The target was a WG repeat protein from Psychrobacter, with the sequence: MDSFSNDRAPIYEFNTELWGFIDTNGKEVVAPQYDGLGGHYGFHEGLLGVIKDDKWGFVTKTGAVAVPFIYDEIRPFREQLAGVHKGNRWGFIDGANRTVIPFKFSDDKVQRMSVTSFGATYFNFNNGTAQIEEKSDGTSVCINKLGKIVACSEW

The starting design was an 88-residue minibinder, with the sequence: SNINMKGMTKEELDAIAEMVMETDGRILEYSLEDLEETYEIAEDLIENLIEVVYKEEDPKEIKRLKVRIDNLFVIKEALFFEIERRNQ

Here is the predicted structure of the unmutated complex.
């Protein structure tokens, strides 16, 4: 059991509709200031996806900004990469916001709607691959962590 | 499971969502039974709000609803962890 991943809890300030988080003693680590914490509850690989002013970024457990608020949509960090969307394209970044796989994947090649970042399968690494396209015959196109087309992993 | 959300308006579902969000910060004050009931309400609410998103055509409203669904997932997970802690 990873006890370090349980050392933060979200708090919601109802009157402002903003999120922050506290430590295990109830002490405020980040005052309510985010519009949302994403559907993937808690920190993944030490980073938490957050929304501020209609843009997504990632923060550390101390609230330090690791990834600035510049993305229209994100996926959680999995296998040291996160899918991120801007400029009508998806790409993949590392935890320092360096682009590892270029922004070249259109979201019109997958199912039209993802209702949350939580549980979304597209542009999200699982067992070494991420799905970036669903062809008209129902088959999936995946990439590996180098951005090369490969067979999709079983999940 | 005591609340029937089928046929509720978007405004009615939003009101329930606000009630669920008010449990944050007060989870320790709730009985285990109330936590379990709130968790089930959150699950049903998320399912019904997803159906509202599928019918919605206004991009701004779609984005608002997606953020609300995301926030409900955060509360649902917080409820789950506290329920599990009390059952240990």
């Amino acid at each position: 059991m990873d006890s370090f991943s349980n050392d933060r809890a979200p708090i919601y300030e109802f009157n402002t509709e903003l999120w922050g988080f506290i430590d295990t003693n109830g002490k405020e680590v980040v005052a309510p200031q985010y519009d949302g914490l994403g559907g993937h509850y808690g920190f993944h690989e030490g980073l938490l996806g957050v929304i501020k002013d209609d843009k997504w970024g990632f923060v550390t457990k101390t609230g330090a900004v690791a990834v600035p608020f510049i993305y229209d949509e994100i996926r959680p960090f999995r296998e040291q990469l996160a899918g991120v969307h801007k400029g009508n394209r998806w790409g993949f970044i590392d935890g320092a916001n360096r682009t590892v796989i270029p922004f070249k994947f259109s979201d019109d090649k997958v199912q039209r709607m993802s209702v949350t970042s939580f549980g979304a399968t597209y542009f999200n690494f699982n067992n070494g691959t991420a799905q970036i396209e669903e062809k008209s015959d129902g088959t999936s196109v995946c990439i590996n962590k180098l951005g090369k087309i490969v067979a999709c992993s079983e999940w | 499971s005591n609340i029937n959300m089928k046929g509720m308006t978007k405004e009615e579902l939003d009101a329930i969502a606000e009630m669920v969000m008010e449990t944050d910060g007060r989870i320790l004050e709730y009985s285990l039974e109330d936590l379990e009931e709130t968790y089930e309400i959150a699950e049903d609410l998320i399912e019904n709000l997803i159906e509202v998103v599928y019918k919605e055509e206004d991009p701004k409203e779609i984005k608002r609803l997606k953020v609300r669904i995301d926030n409900l997932f955060v509360i649902k997970e917080a409820l789950f962890f506290e329920i599990e802690r009390r059952n240990q």

The site combined strands and loops of the target. The binder's first helix lay against target Y12, F14 and W19, its second reached target M113 and V115, and its third ran from target D54 and I51 across to Y41 and F118. All structures and effects described here were computed, and none rests on a binding measurement. Each candidate was compared with its parent, the best design at that point.

The first candidate changed V to F at position 67, in the third helix, where valine had rested against target I51. With this change, the binder was expected to bind less tightly, and valine was kept. The complex could not be modelled reliably, so the idea that the ring was too bulky remained an inference.

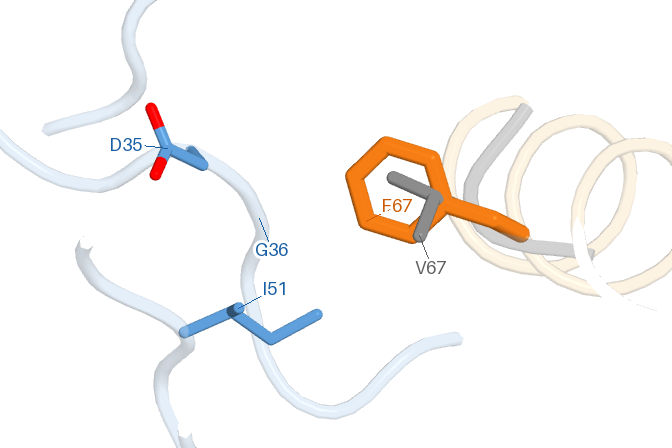
V to F at position 67 beside target D35, G36 and I51, with the old side chain gray, the new one orange and target residues blue. Throughout, dashed lines are the polar contacts of just the one model drawn; the discussion ignores those that don't recur across predictions.

The next candidate combined F to E at position 73 with A to M at position 78. The phenylalanine had touched target G39 and F118, whereas the alanine had no consistent partner. The predicted result was an improvement in binding, and this candidate became the parent. Binder E73 retained only target F118, while M78 reached target P10 and Y41. The longer methionine may have covered exposed nonpolar surface, although neither change was tested alone.

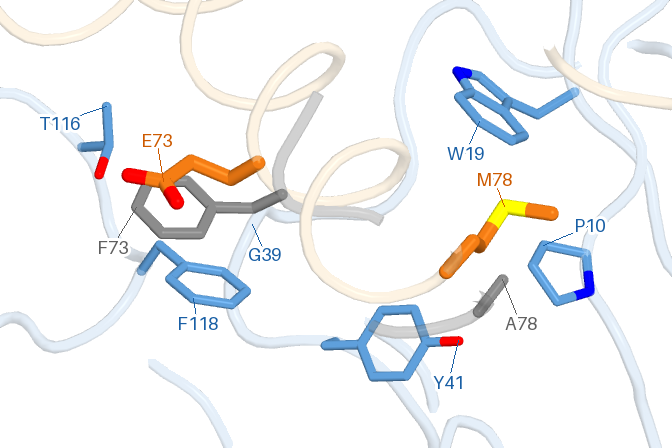
F to E at position 73 and A to M at position 78, with target P10, G39, Y41 and F118.

In the first helix, E to R at position 18 replaced a glutamate lying near the similarly charged target E17. Relative to the parent, this seemed to leave predicted complex formation unaffected, and it was not retained. The arginine formed a salt bridge with target E17 and touched F14, while binder D70 and V74 gained contacts with target S117 and F118. These additions brought no evident benefit, perhaps because ordering and desolvating the arginine offset them.

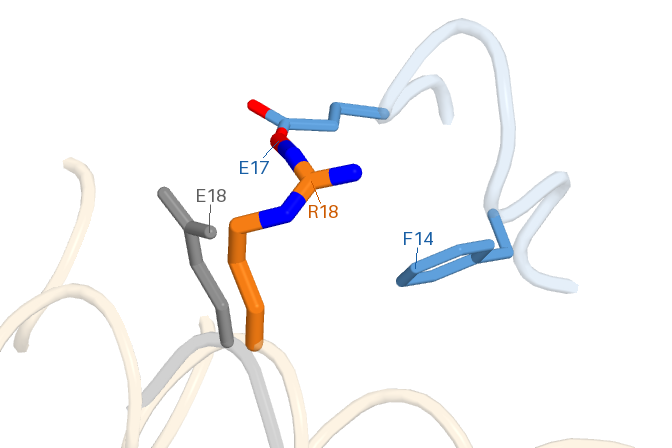
E to R at position 18, with target F14 and E17.

The change of D to V at position 24 replaced an aspartate that lay against target Y12 and hydrogen-bonded to its backbone. In this binder, it boosted predicted binding and was carried forward. Valine made no lasting target contact, and binder N71 lost its hydrogen bond to target W19. The contacts did not explain the gain, though partly burying the aspartate's charge may have cost more than its bond repaid.

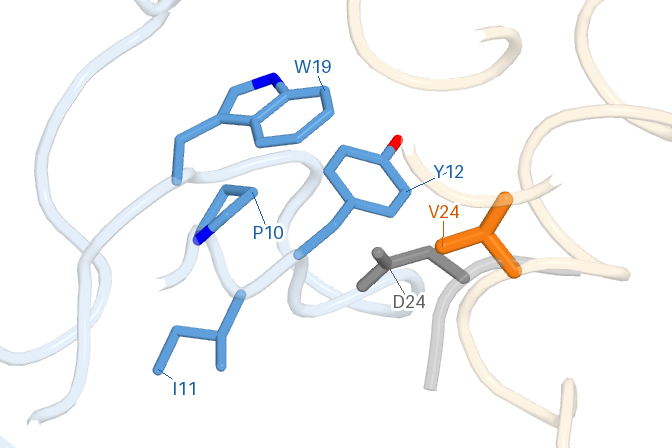
D to V at position 24, with target P10, I11, Y12 and W19.

One helical turn away, M to I at position 21 altered a residue that contacted target Y12. This candidate's computed binding fell far below the parent's, so methionine stayed. Isoleucine touched target Y12 and F14, and binder N71 regained its bond to target W19, leaving no obvious defect. Possibly the flexible methionine fitted this aromatic surface in a way that a stiffer, branched side chain could not.

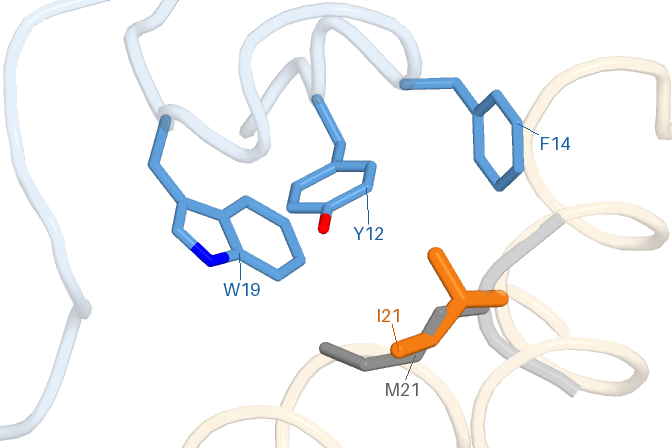
M to I at position 21, with target Y12, F14 and W19.

In the second helix, V to R at position 53 replaced a valine nestled against target V115. With arginine, the binder was expected to bind less tightly, and the change was dropped. The new residue only grazed target R112, and binder Y54 shifted from target V115 to M113. Despite new contacts elsewhere, uncovering V115 and bringing positive charges together were plausible costs.

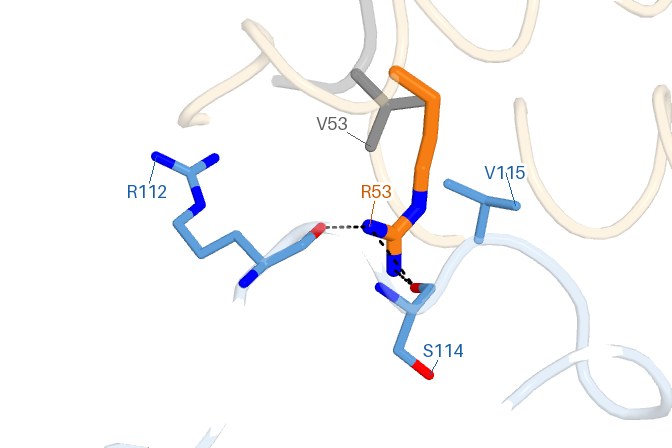
V to R at position 53, with target R112, S114 and V115.

Another candidate paired K to R at position 63 with K to Q at position 66. Binder K63 had formed a salt bridge and a backbone hydrogen bond with target D54, while K66 had paired with target E73 and touched V115. Adopting both was predicted to bring a loss of binding, and the parent stood. Arginine merely brushed target D72, and glutamine kept only the V115 contact. Losing either salt bridge could have contributed.

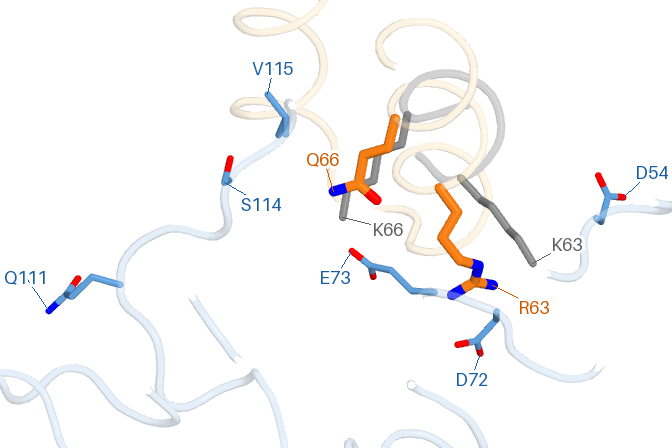
K to R at position 63 and K to Q at position 66, with target D54, D72, E73 and V115.

Next, I to Y at position 69 accompanied F to N at position 81, replacing residues that touched target T116 and S3, respectively. Modelled complex formation seemed about as favorable as before, and neither change was kept. Tyrosine met target F118, and asparagine had no regular partner. The binder shifted, its second helix giving up contacts with target V115 and forming backbone hydrogen bonds to target R112, so gains and losses may have balanced.

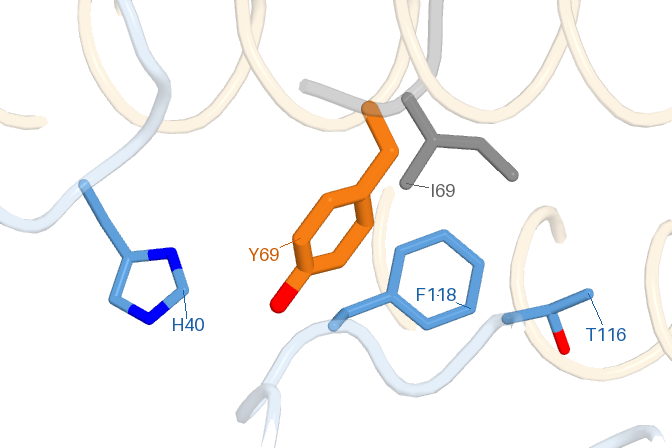
I to Y at position 69, with target H40, T116 and F118.

The change of D to W at position 70 enlarged a residue that sat against target G39. It reduced predicted binding and was set aside. Tryptophan kept that contact and added target S117, while binder I50 reached target T116. The large ring may nevertheless have been awkward so near the target backbone, where a short polar group could fit.

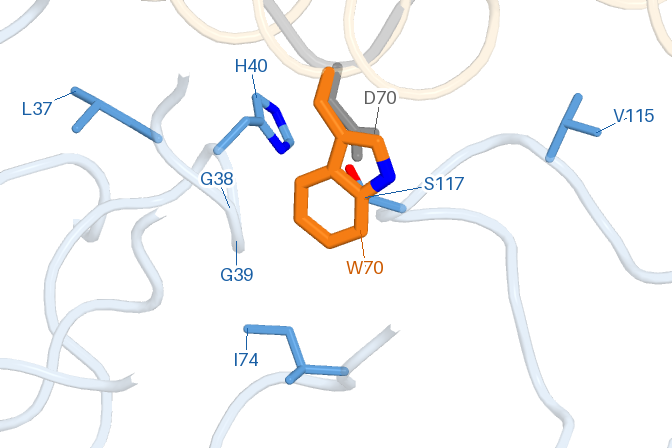
D to W at position 70, with target G38, G39, V115 and S117.

With E to A at position 18, the glutamate near target E17 was replaced again. This candidate's computed binding paralleled that of the parent, which was retained. Alanine made no persistent contact. Since negative, positive and neutral residues fared alike, charge here probably mattered little.

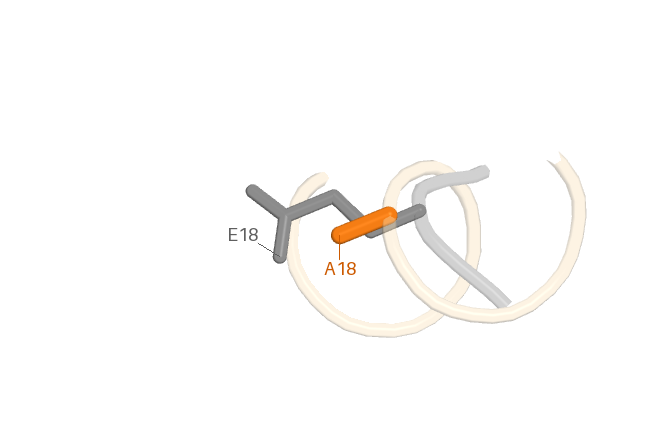
E to A at position 18, with no target residue near enough to be drawn.

The change of K to V at position 66 replaced the lysine that paired with target E73 and leaned on V115. With valine, weaker binding was expected, and lysine stayed. The V115 contact survived, but the salt bridge disappeared, as did some packing against target R112 and D54. Glutamine had lost the same bridge, suggesting that lysine's charge and reach both mattered.

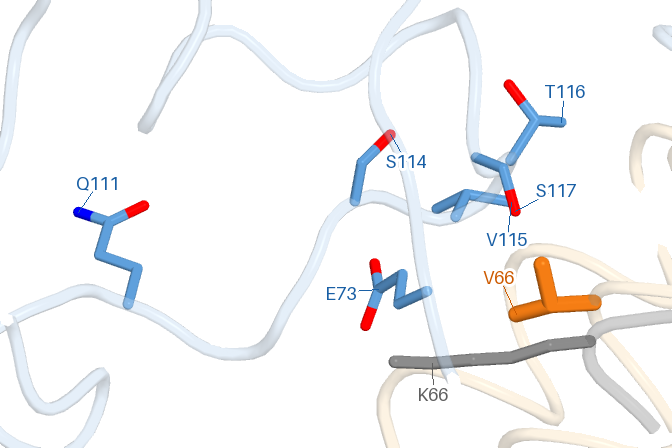
K to V at position 66, with target E73, V115 and T116.

Further along the third helix, E to D at position 77 shortened a side chain resting on target Y41. The modelled result was a loss of binding, so glutamate was kept. Aspartate only skimmed target M1, Y41 and F118, although binder K63 gained a hydrogen bond to the backbone of target D72. With charge unchanged, glutamate's extra methylene probably mattered for reaching the ring.

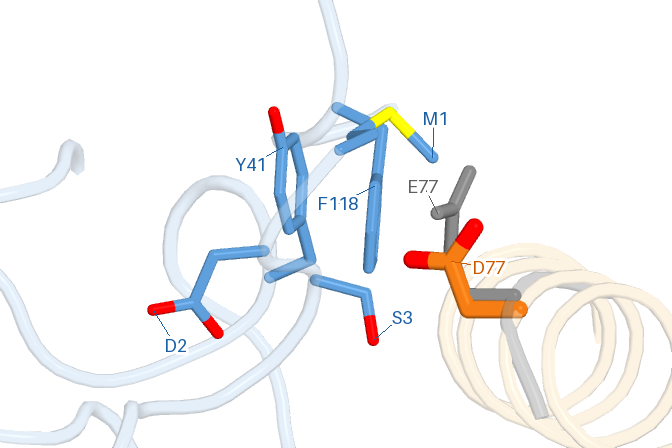
E to D at position 77, with target M1, Y41 and F118.

The change of V to S at position 67 returned to the valine beside target I51. Relative to the parent, it was predicted to disfavor complex formation strongly, and it was discarded. Serine hardly reached I51, binder K63 lost packing against target D54, and binder N71 lost its hydrogen bond to the backbone of target D35. Together with the phenylalanine result, this suggested a place for a compact nonpolar side chain.

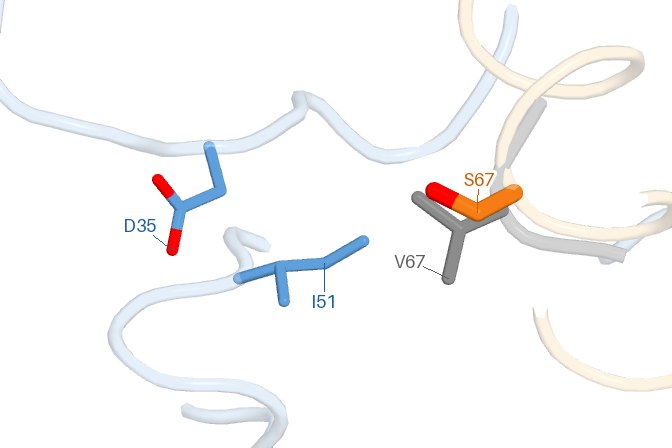
V to S at position 67, with target D35 and I51.

A single change, K to N at position 63, replaced the lysine bonded to target D54 and lying near target K55. It did not appreciably alter predicted binding and was not adopted. Asparagine made only glancing contact with D54, while binder D70 gained contact with target W56. Repulsion from K55 may have offset the original salt bridge. This tolerance pointed toward position 66 in the earlier double change, without excluding a cost from arginine.

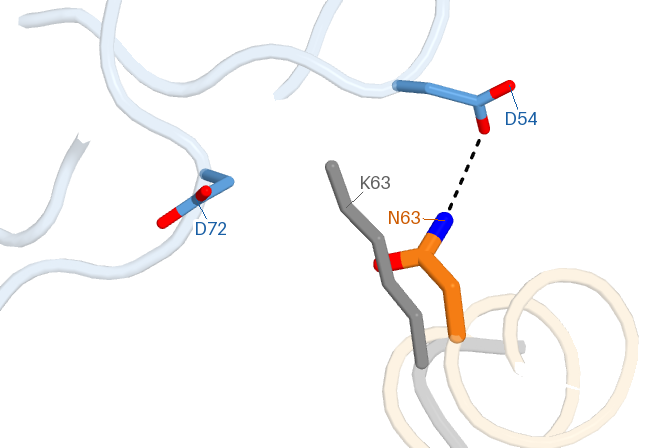
K to N at position 63, with target D54 and D72.

The next candidate joined D to T at position 70 with N to I at position 71. Aspartate had touched target G39, while asparagine had lain against target W19 and bonded to the D35 backbone. Its computed binding fell short of the parent's, and both changes were dropped. Threonine made only faint contacts, and isoleucine touched target W19 and G36 but could not supply the hydrogen bond. That loss, or branching near the target backbone, may have been responsible, but the two changes were not separated.

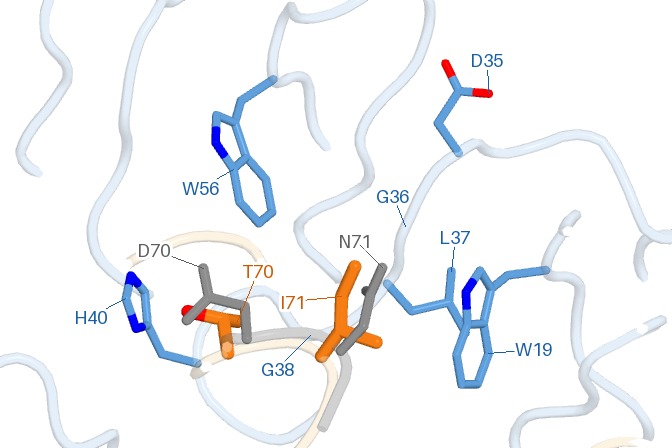
D to T at position 70 and N to I at position 71, with target W19, D35, G36, G38 and W56.

The change of I to G at position 75 removed a side chain lying against target W19. This candidate outperformed the parent in predicted binding and replaced it. Glycine scarcely contacted W19, binder N71 regained its hydrogen bond to that residue, and binder V74 lost contact with target P10. Less bulk may have let the helix settle around the tryptophan. The bond alone was an unlikely explanation, since it had not tracked earlier outcomes.

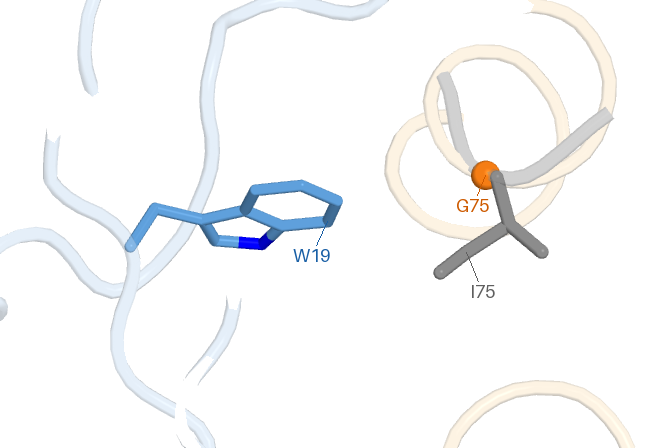
I to G at position 75, with target W19.

This last candidate was the best overall, ranking far above the start with a confidently predicted interface, and had the sequence: SNINMKGMTKEELDAIAEMVMETVGRILEYSLEDLEETYEIAEDLIENLIEVVYKEEDPKEIKRLKVRIDNLEVGKEMLFFEIERRNQ

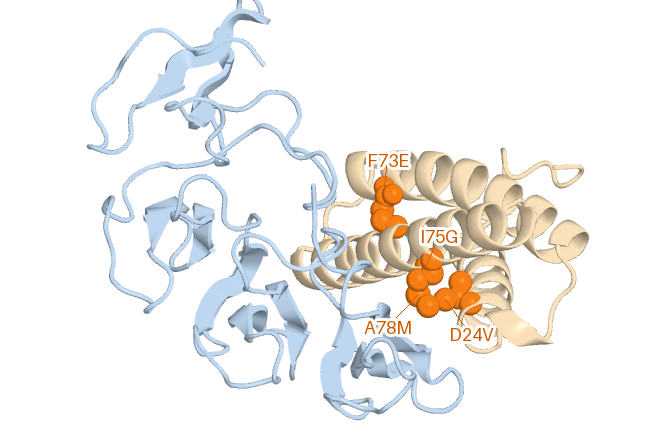
The final complex, with the target pale blue, the binder pale orange and side chains differing from the start as orange spheres.

The retained changes were D to V at position 24, F to E at position 73, I to G at position 75 and A to M at position 78. Overall, the predictions favored an interface carried by the third helix, with compact nonpolar V67 against target I51, long cationic K66 beside target E73, and E77 reaching target Y41. They also favored short polar residues at binder positions 70 and 71, minimal bulk at 75, and binder E73 with M78, although positions 71, 73 and 78 were changed only within double changes. Binder V74 contacted target W19, L37 and Y41 but was never varied.

On the other helices, the predictions favored flexible M21 against target Y12 and W19, nonpolar V53 against target V115, and valine over aspartate at position 24, while positions 18 and 63 tolerated the single changes tried. They disfavored isoleucine at 21, arginine at 53, an uncharged residue at 66, a bulky or polar one at 67, a large ring at 70 and a shorter acid at 77. Side chains suited in size and shape appeared to count for more than added contacts alone.